User: How does a nanobody grip a largely helical surface where small alanines sit among long, charged side chains? The target is UPF0102 protein EDD75_1061, from the Terrabacteria group.

Target: MPDARRRRGAEAEALAAAYLKRKGYQILARNYRCRYGEIDLIAIDQGTLVFVEVRAKSSLHFGTPQESVGYKKQQKLREVARYYLANEWRRGSPCRFDVVAVQFDRESGEMKDLEHIENAF

Starting nanobody: QVQLQESGGGLVQAGGSLRLSCVASGRTSSSDVYVWFRQAPGKERKFVAAIGSSLILYAESVKGRFTISRDNAKNTVHLQMNSLKPEDTAVYYCHSESLYSVDDYWGKGTQVTVSS

In silico complex, binder last:
Amino acid sequence: MPDARRRRGAEAEALAAAYLKRKGYQILARNYRCRYGEIDLIAIDQGTLVFVEVRAKSSLHFGTPQESVGYKKQQKLREVARYYLANEWRRGSPCRFDVVAVQFDRESGEMKDLEHIENAF
Amino acid sequence: QVQLQESGGGLVQAGGSLRLSCVASGRTSSSDVYVWFRQAPGKERKFVAAIGSSLILYAESVKGRFTISRDNAKNTVHLQMNSLKPEDTAVYYCHSESLYSVDDYWGKGTQVTVSS
């Protein structure tokens, strides 16, 4: 069994997926992996391919897109996205990178907040 | 495939209580995340509450009044709704989200009507 931190991360990703589906997105893949890394969620929103990083935090949320995902992580996500477009999607679509931030209360384990940041980088 | 069936809706006076149930059948997992959404006439579906094995979340508008719980042995999720208000009037939908696949499932909904 995965430990509590891994399970909490997986549940944050599932909740992010449910949230995006409520907004009309279709989830195409979860935890997509290739030799360049992985992307938490891949979705499509009215023809736009959306690559989503899900962040789980146990502290106060101060969210800006720059503070949510560092530059090196952004570049790694772009490499994985490029691979996905070339190998899995194989068609011309506009794309973007979103962040979904989920804040948990460290003691209770309850989720306190969810924020969806479109075009985060 | 997972099938979800909601029950427990109905007409209730403001200040009253209702308990919704969502029974999951088919290929279910105790690690799935279940979410209640609600949809008022002419409006978009809105998040109400979610439960997983280590996750519980409530919309701000229902905190302190609604309690989500699950009984994995019966594959059932409950939403206890207390101190109901007319603005809680909506069709309530049960939604199941897998941790490890893109598959998702929705119930047909159950009507809750809160009268003054």

Expert: It has to cover the nonpolar patches while accommodating the charges around them. Every structure and binding outcome here is a computational prediction, not a measurement. Numbering runs sequentially along each chain, with no antibody scheme.

User: What do E to Q at position 97 and V to I at position 102, both in CDR3, do?

Expert: The variant is predicted to bind more weakly, so the start remains the working design. Binder E97 forms salt bridges with target K21 and R30, while V102 rests against target I27. Losing the charge may hurt, but the variant has no reliable pose, and neither change is tested alone.

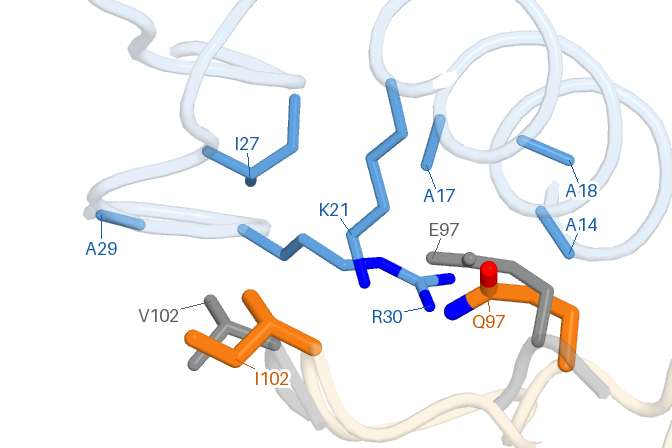
E to Q at position 97 and V to I at position 102, with old side chains gray, new ones orange, and target residues including K21, I27 and R30 blue. Here and below, any dashes link polar atoms that lie close in one sampled model; the text counts only contacts that most of the models share.

User: And in CDR2, S to E at position 54 with I to L at position 56?

Expert: This pair is predicted to bind more tightly and enters the working design. E54 keeps serine's backbone hydrogen bond to target E11 and reaches target A4, R7 and R8, forming a salt bridge with R8. L56 loses isoleucine's backbone bond to target M111. An acid beside arginines plausibly helps, though the credit cannot be divided.

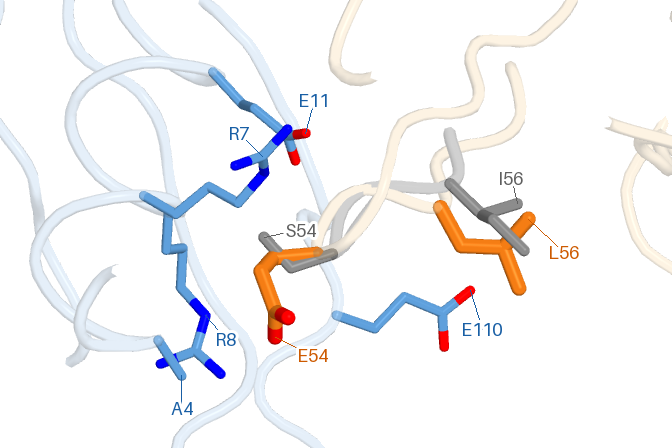
S to E at position 54 and I to L at position 56, with target A4, R7, R8, E11 and E110.

User: What about E to Y at position 97 with S to D at position 101?

Expert: It is predicted to bind much more weakly, and both changes are dropped. Tyrosine cannot reproduce E97's salt bridges, and aspartate might disturb S101's backbone bond to target R30. Without a dependable pose, both explanations are guesses.

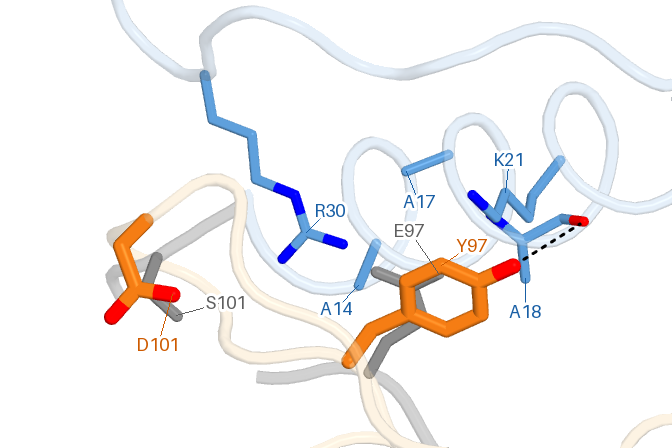
E to Y at position 97 and S to D at position 101, with target A14, K21 and R30.

User: How do G to L at position 52 and L to M at position 55 fare?

Expert: The nanobody is predicted to bind far more weakly, so neither is kept. In CDR2, G52 grazes target E11, and L55 lies against target E11, L15 and M111. Added bulk might crowd this spot, but the variant's placement is uncertain.

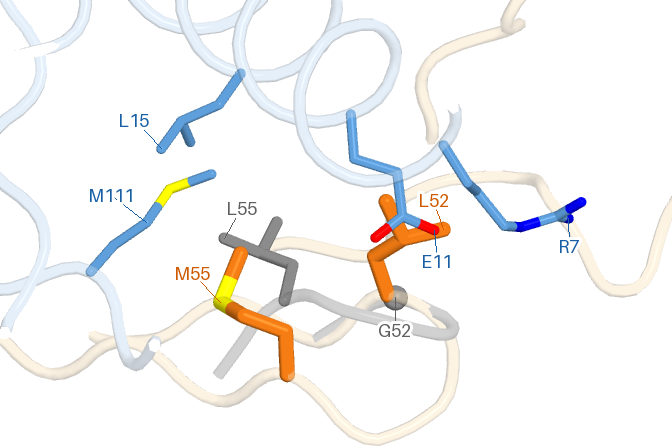
G to L at position 52 and L to M at position 55, overlaid on the earlier pose with target E11, L15 and M111.

User: And G to A at position 52 alone?

Expert: This too is predicted to bind much more weakly, and glycine stays. One added methyl group leaves no trustworthy pose, suggesting either little room beside target E11 or a backbone shape that needs glycine.

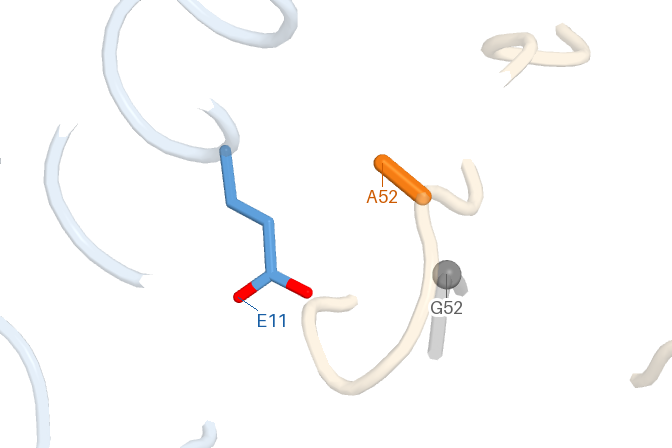
G to A at position 52, with target E11.

User: What follows from S to D at position 98?

Expert: Predicted binding is about the same, so S98 remains. Both residues make a backbone hydrogen bond to target R30, which suggests that this CDR3 side chain matters little.

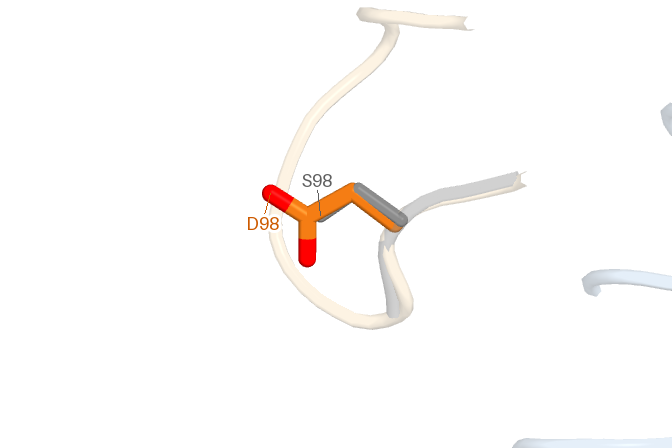
S to D at position 98, with no target residue close enough to draw.

User: And S to D at position 30, in CDR1?

Expert: The variant is predicted to bind about as tightly and is not adopted. Neither residue makes steady contact with the target.

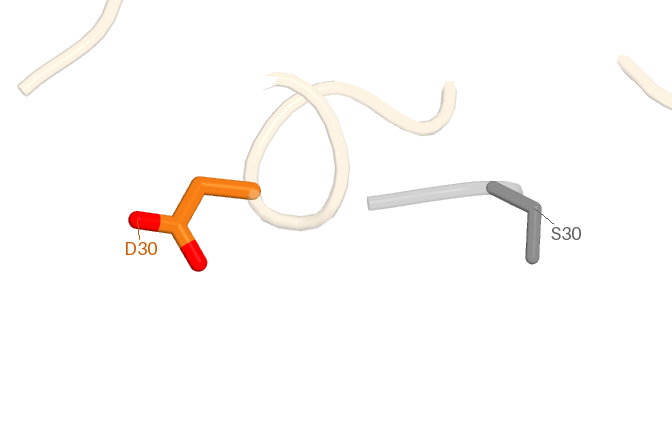
S to D at position 30, with the old binder overlaid on the new pose and no target residue near enough to draw.

User: What does S to R at position 53 do?

Expert: With arginine, the nanobody is predicted to bind more tightly, and R53 joins the working design. Serine's hydrogen bond to target R7 gives way to packing against it, while the backbone bond to target E11 persists. Two positive charges now sit close together, but arginines offer broad surfaces, and their packing may outweigh the repulsion.

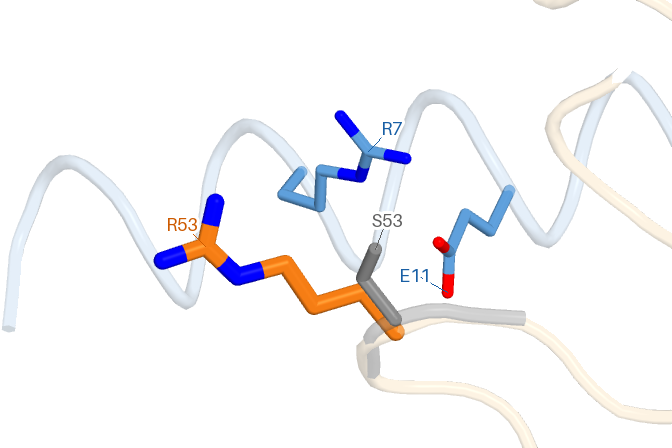
S to R at position 53, with target R7 and E11.

User: How about L to V at position 99, in CDR3?

Expert: Valine's version is predicted to bind more weakly, so leucine stays. L99 covers target A10 and E11, whereas V99 keeps only A10. The shorter side chain probably covers too little of the helix.

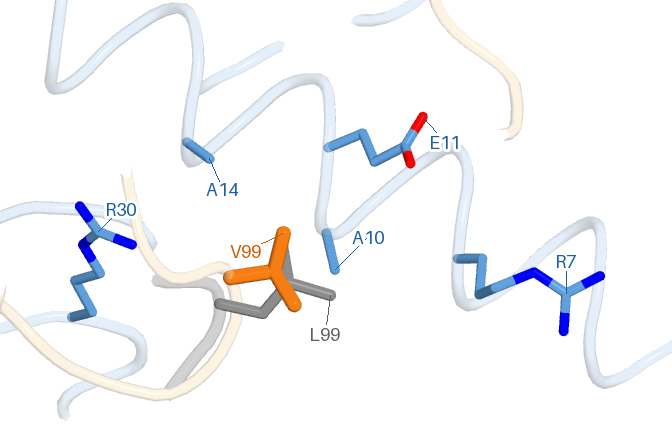
L to V at position 99, with target R7, A10 and E11.

User: And S to A at position 101?

Expert: Predicted binding is essentially unchanged, and serine is retained. The backbone bond to target R30 survives, so the hydroxyl appears dispensable.

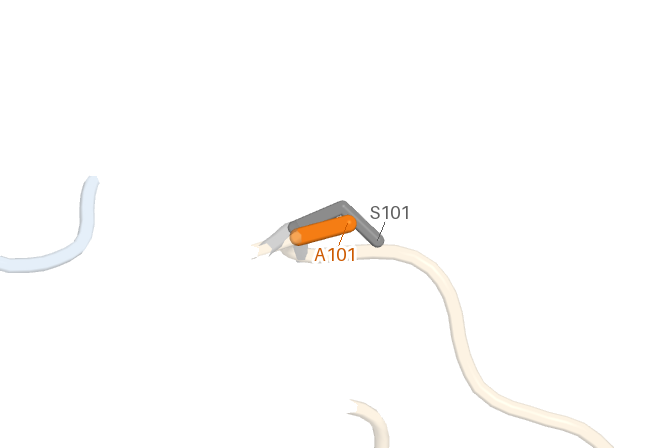
S to A at position 101, with no target residue close enough to draw.

User: What happens with L to F at position 56 and L to S at position 99?

Expert: The pair is predicted to bind more weakly and is set aside. In the working design, L56 now touches target E110 and bonds to the M111 backbone. F56 adds contacts with target S108 and G109. S99 gains a backbone bond to target N31 but loses the packing on E11, and elsewhere binder V102 loses its bond to target K21. Shortening residue 99 may again be costly, though this round cannot isolate it.

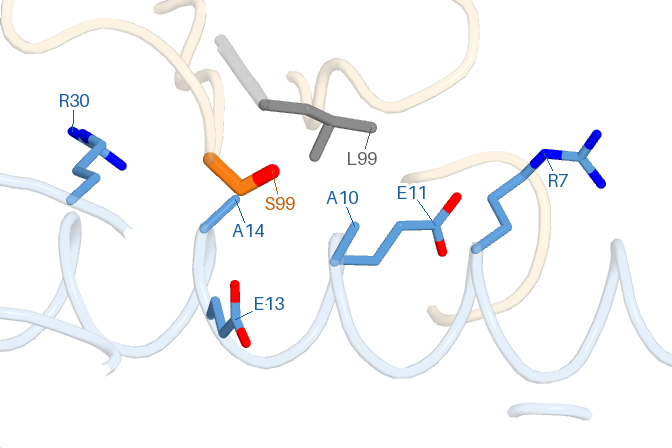
L to S at position 99, with target R7, A10, E11 and R30.

User: And D to G at position 104, in CDR3?

Expert: This variant is predicted to bind much more tightly and becomes the working design. D104's salt bridge with target K21 disappears, as does binder E97's with target R30. However, framework W106 now settles against target K21 and R22, and binder L99 gains a backbone bond to target R30. Glycine itself only brushes K21, so it may supply the room or flexibility for these new contacts.

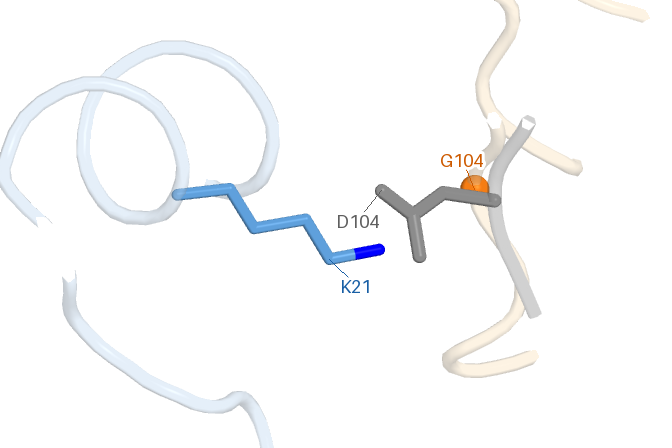
D to G at position 104, with target K21.

User: What about L to W at position 99 with S to Q at position 101?

Expert: The result is predicted to bind far more weakly, and neither change carries forward. L99 fits against target R7, A10 and E11, while S101 now only skims target R30. Tryptophan may be too large, but there is no reliable pose to show which change is responsible.

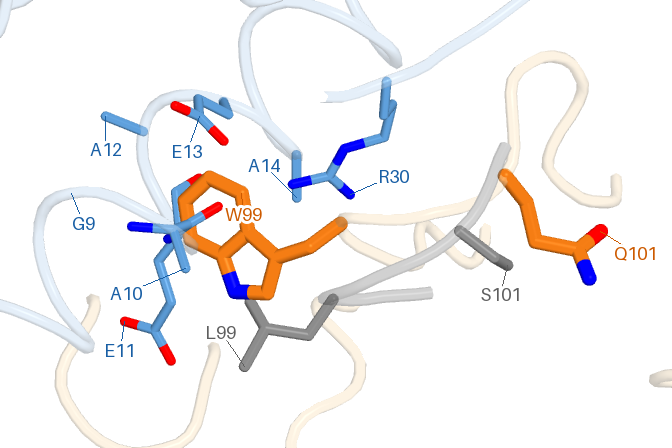
L to W at position 99 and S to Q at position 101, overlaid on the earlier pose with target A10, E11 and R30.

User: And E to M at position 54 with S to I at position 101?

Expert: This variant is also predicted to bind much more weakly and is discarded. Methionine removes the negative charge beside target R7 and R8, and branched isoleucine could strain CDR3. The complex is too uncertain to confirm either idea.

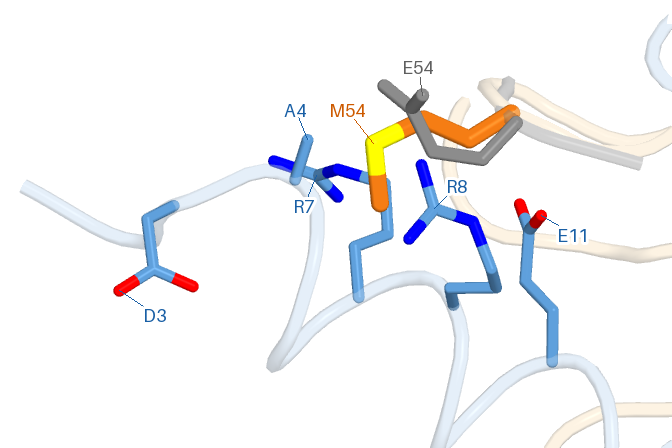
E to M at position 54, overlaid on the earlier pose with target A4, R7 and R8.

User: How do V to M at position 33 and L to Y at position 99 turn out?

Expert: With both, the nanobody is predicted to bind far more weakly, so the working design stands. V33, in CDR1, sits on target E11 and A14, along the same helical stretch that binder L99 covers. Larger residues may not fit there, although no dependable pose emerges.

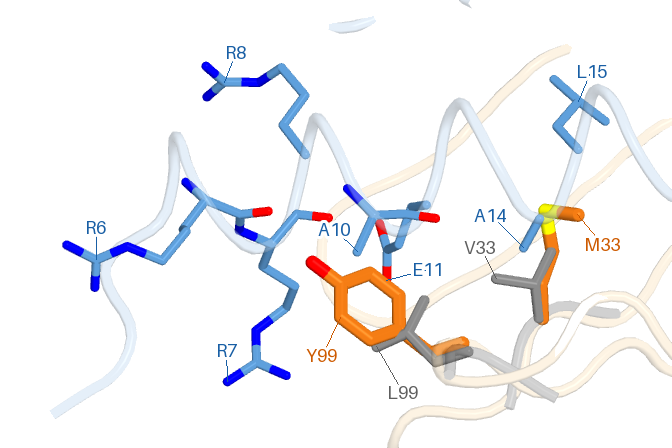
V to M at position 33 and L to Y at position 99, overlaid on the earlier pose with target A10, E11 and A14.

User: And S to D at position 101 by itself?

Expert: It is predicted to bind much more weakly, so serine stays. S101's faint contact with target R30 does not explain this, and the variant cannot be placed reliably. An acid near arginine looks attractive, but might alter the loop's shape. The same change may have contributed to the loss in the round with Y97.

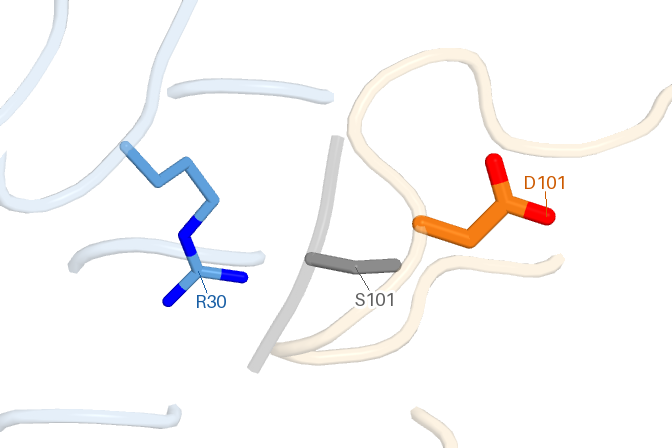
S to D at position 101, overlaid on the earlier pose with target R30.

User: Which design comes out best overall?

Expert: The best carries S to R at position 53, S to E at position 54, I to L at position 56 and D to G at position 104. It is predicted to bind much more tightly than the start, with a confidently modelled interface.

Final nanobody: QVQLQESGGGLVQAGGSLRLSCVASGRTSSSDVYVWFRQAPGKERKFVAAIGRELLLYAESVKGRFTISRDNAKNTVHLQMNSLKPEDTAVYYCHSESLYSVDGYWGKGTQVTVSS

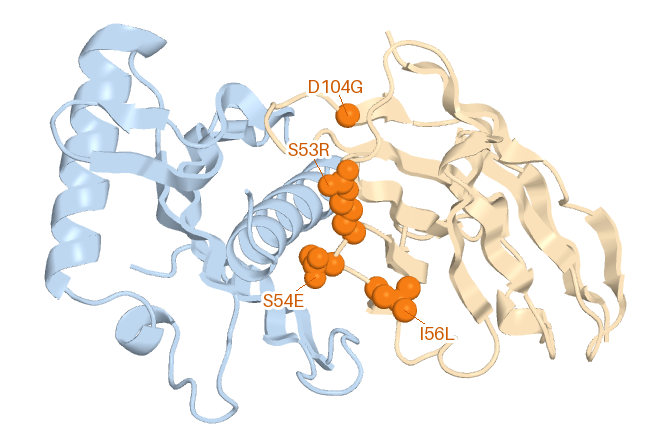
The whole final complex, with the target pale blue, the binder pale orange and side chains that differ from the start as orange spheres.

User: So what does this target want from a binder?

Expert: The predictions favor backbone hydrogen bonds between binder positions 53 to 55 and target E11, with arginine at 53 against target R7 and probably glutamate at 54 beside target R7 and R8. Moderate nonpolar side chains, binder V33, L55 and L99, pack around target E11. Binder E97 pairs its charge with target K21, while the framework aromatics F37, F47 and W106 cover target A18, Y19, K21 and R22, with glycine at binder position 104 apparently letting W106 approach.

In the binder, the predictions argue against enlarging G52, shortening L99 or placing aspartate at 101. Less certainly, because those changes come in pairs, they also disfavor removing the acids at 54 and 97 or adding bulk at 33, 99 and 101.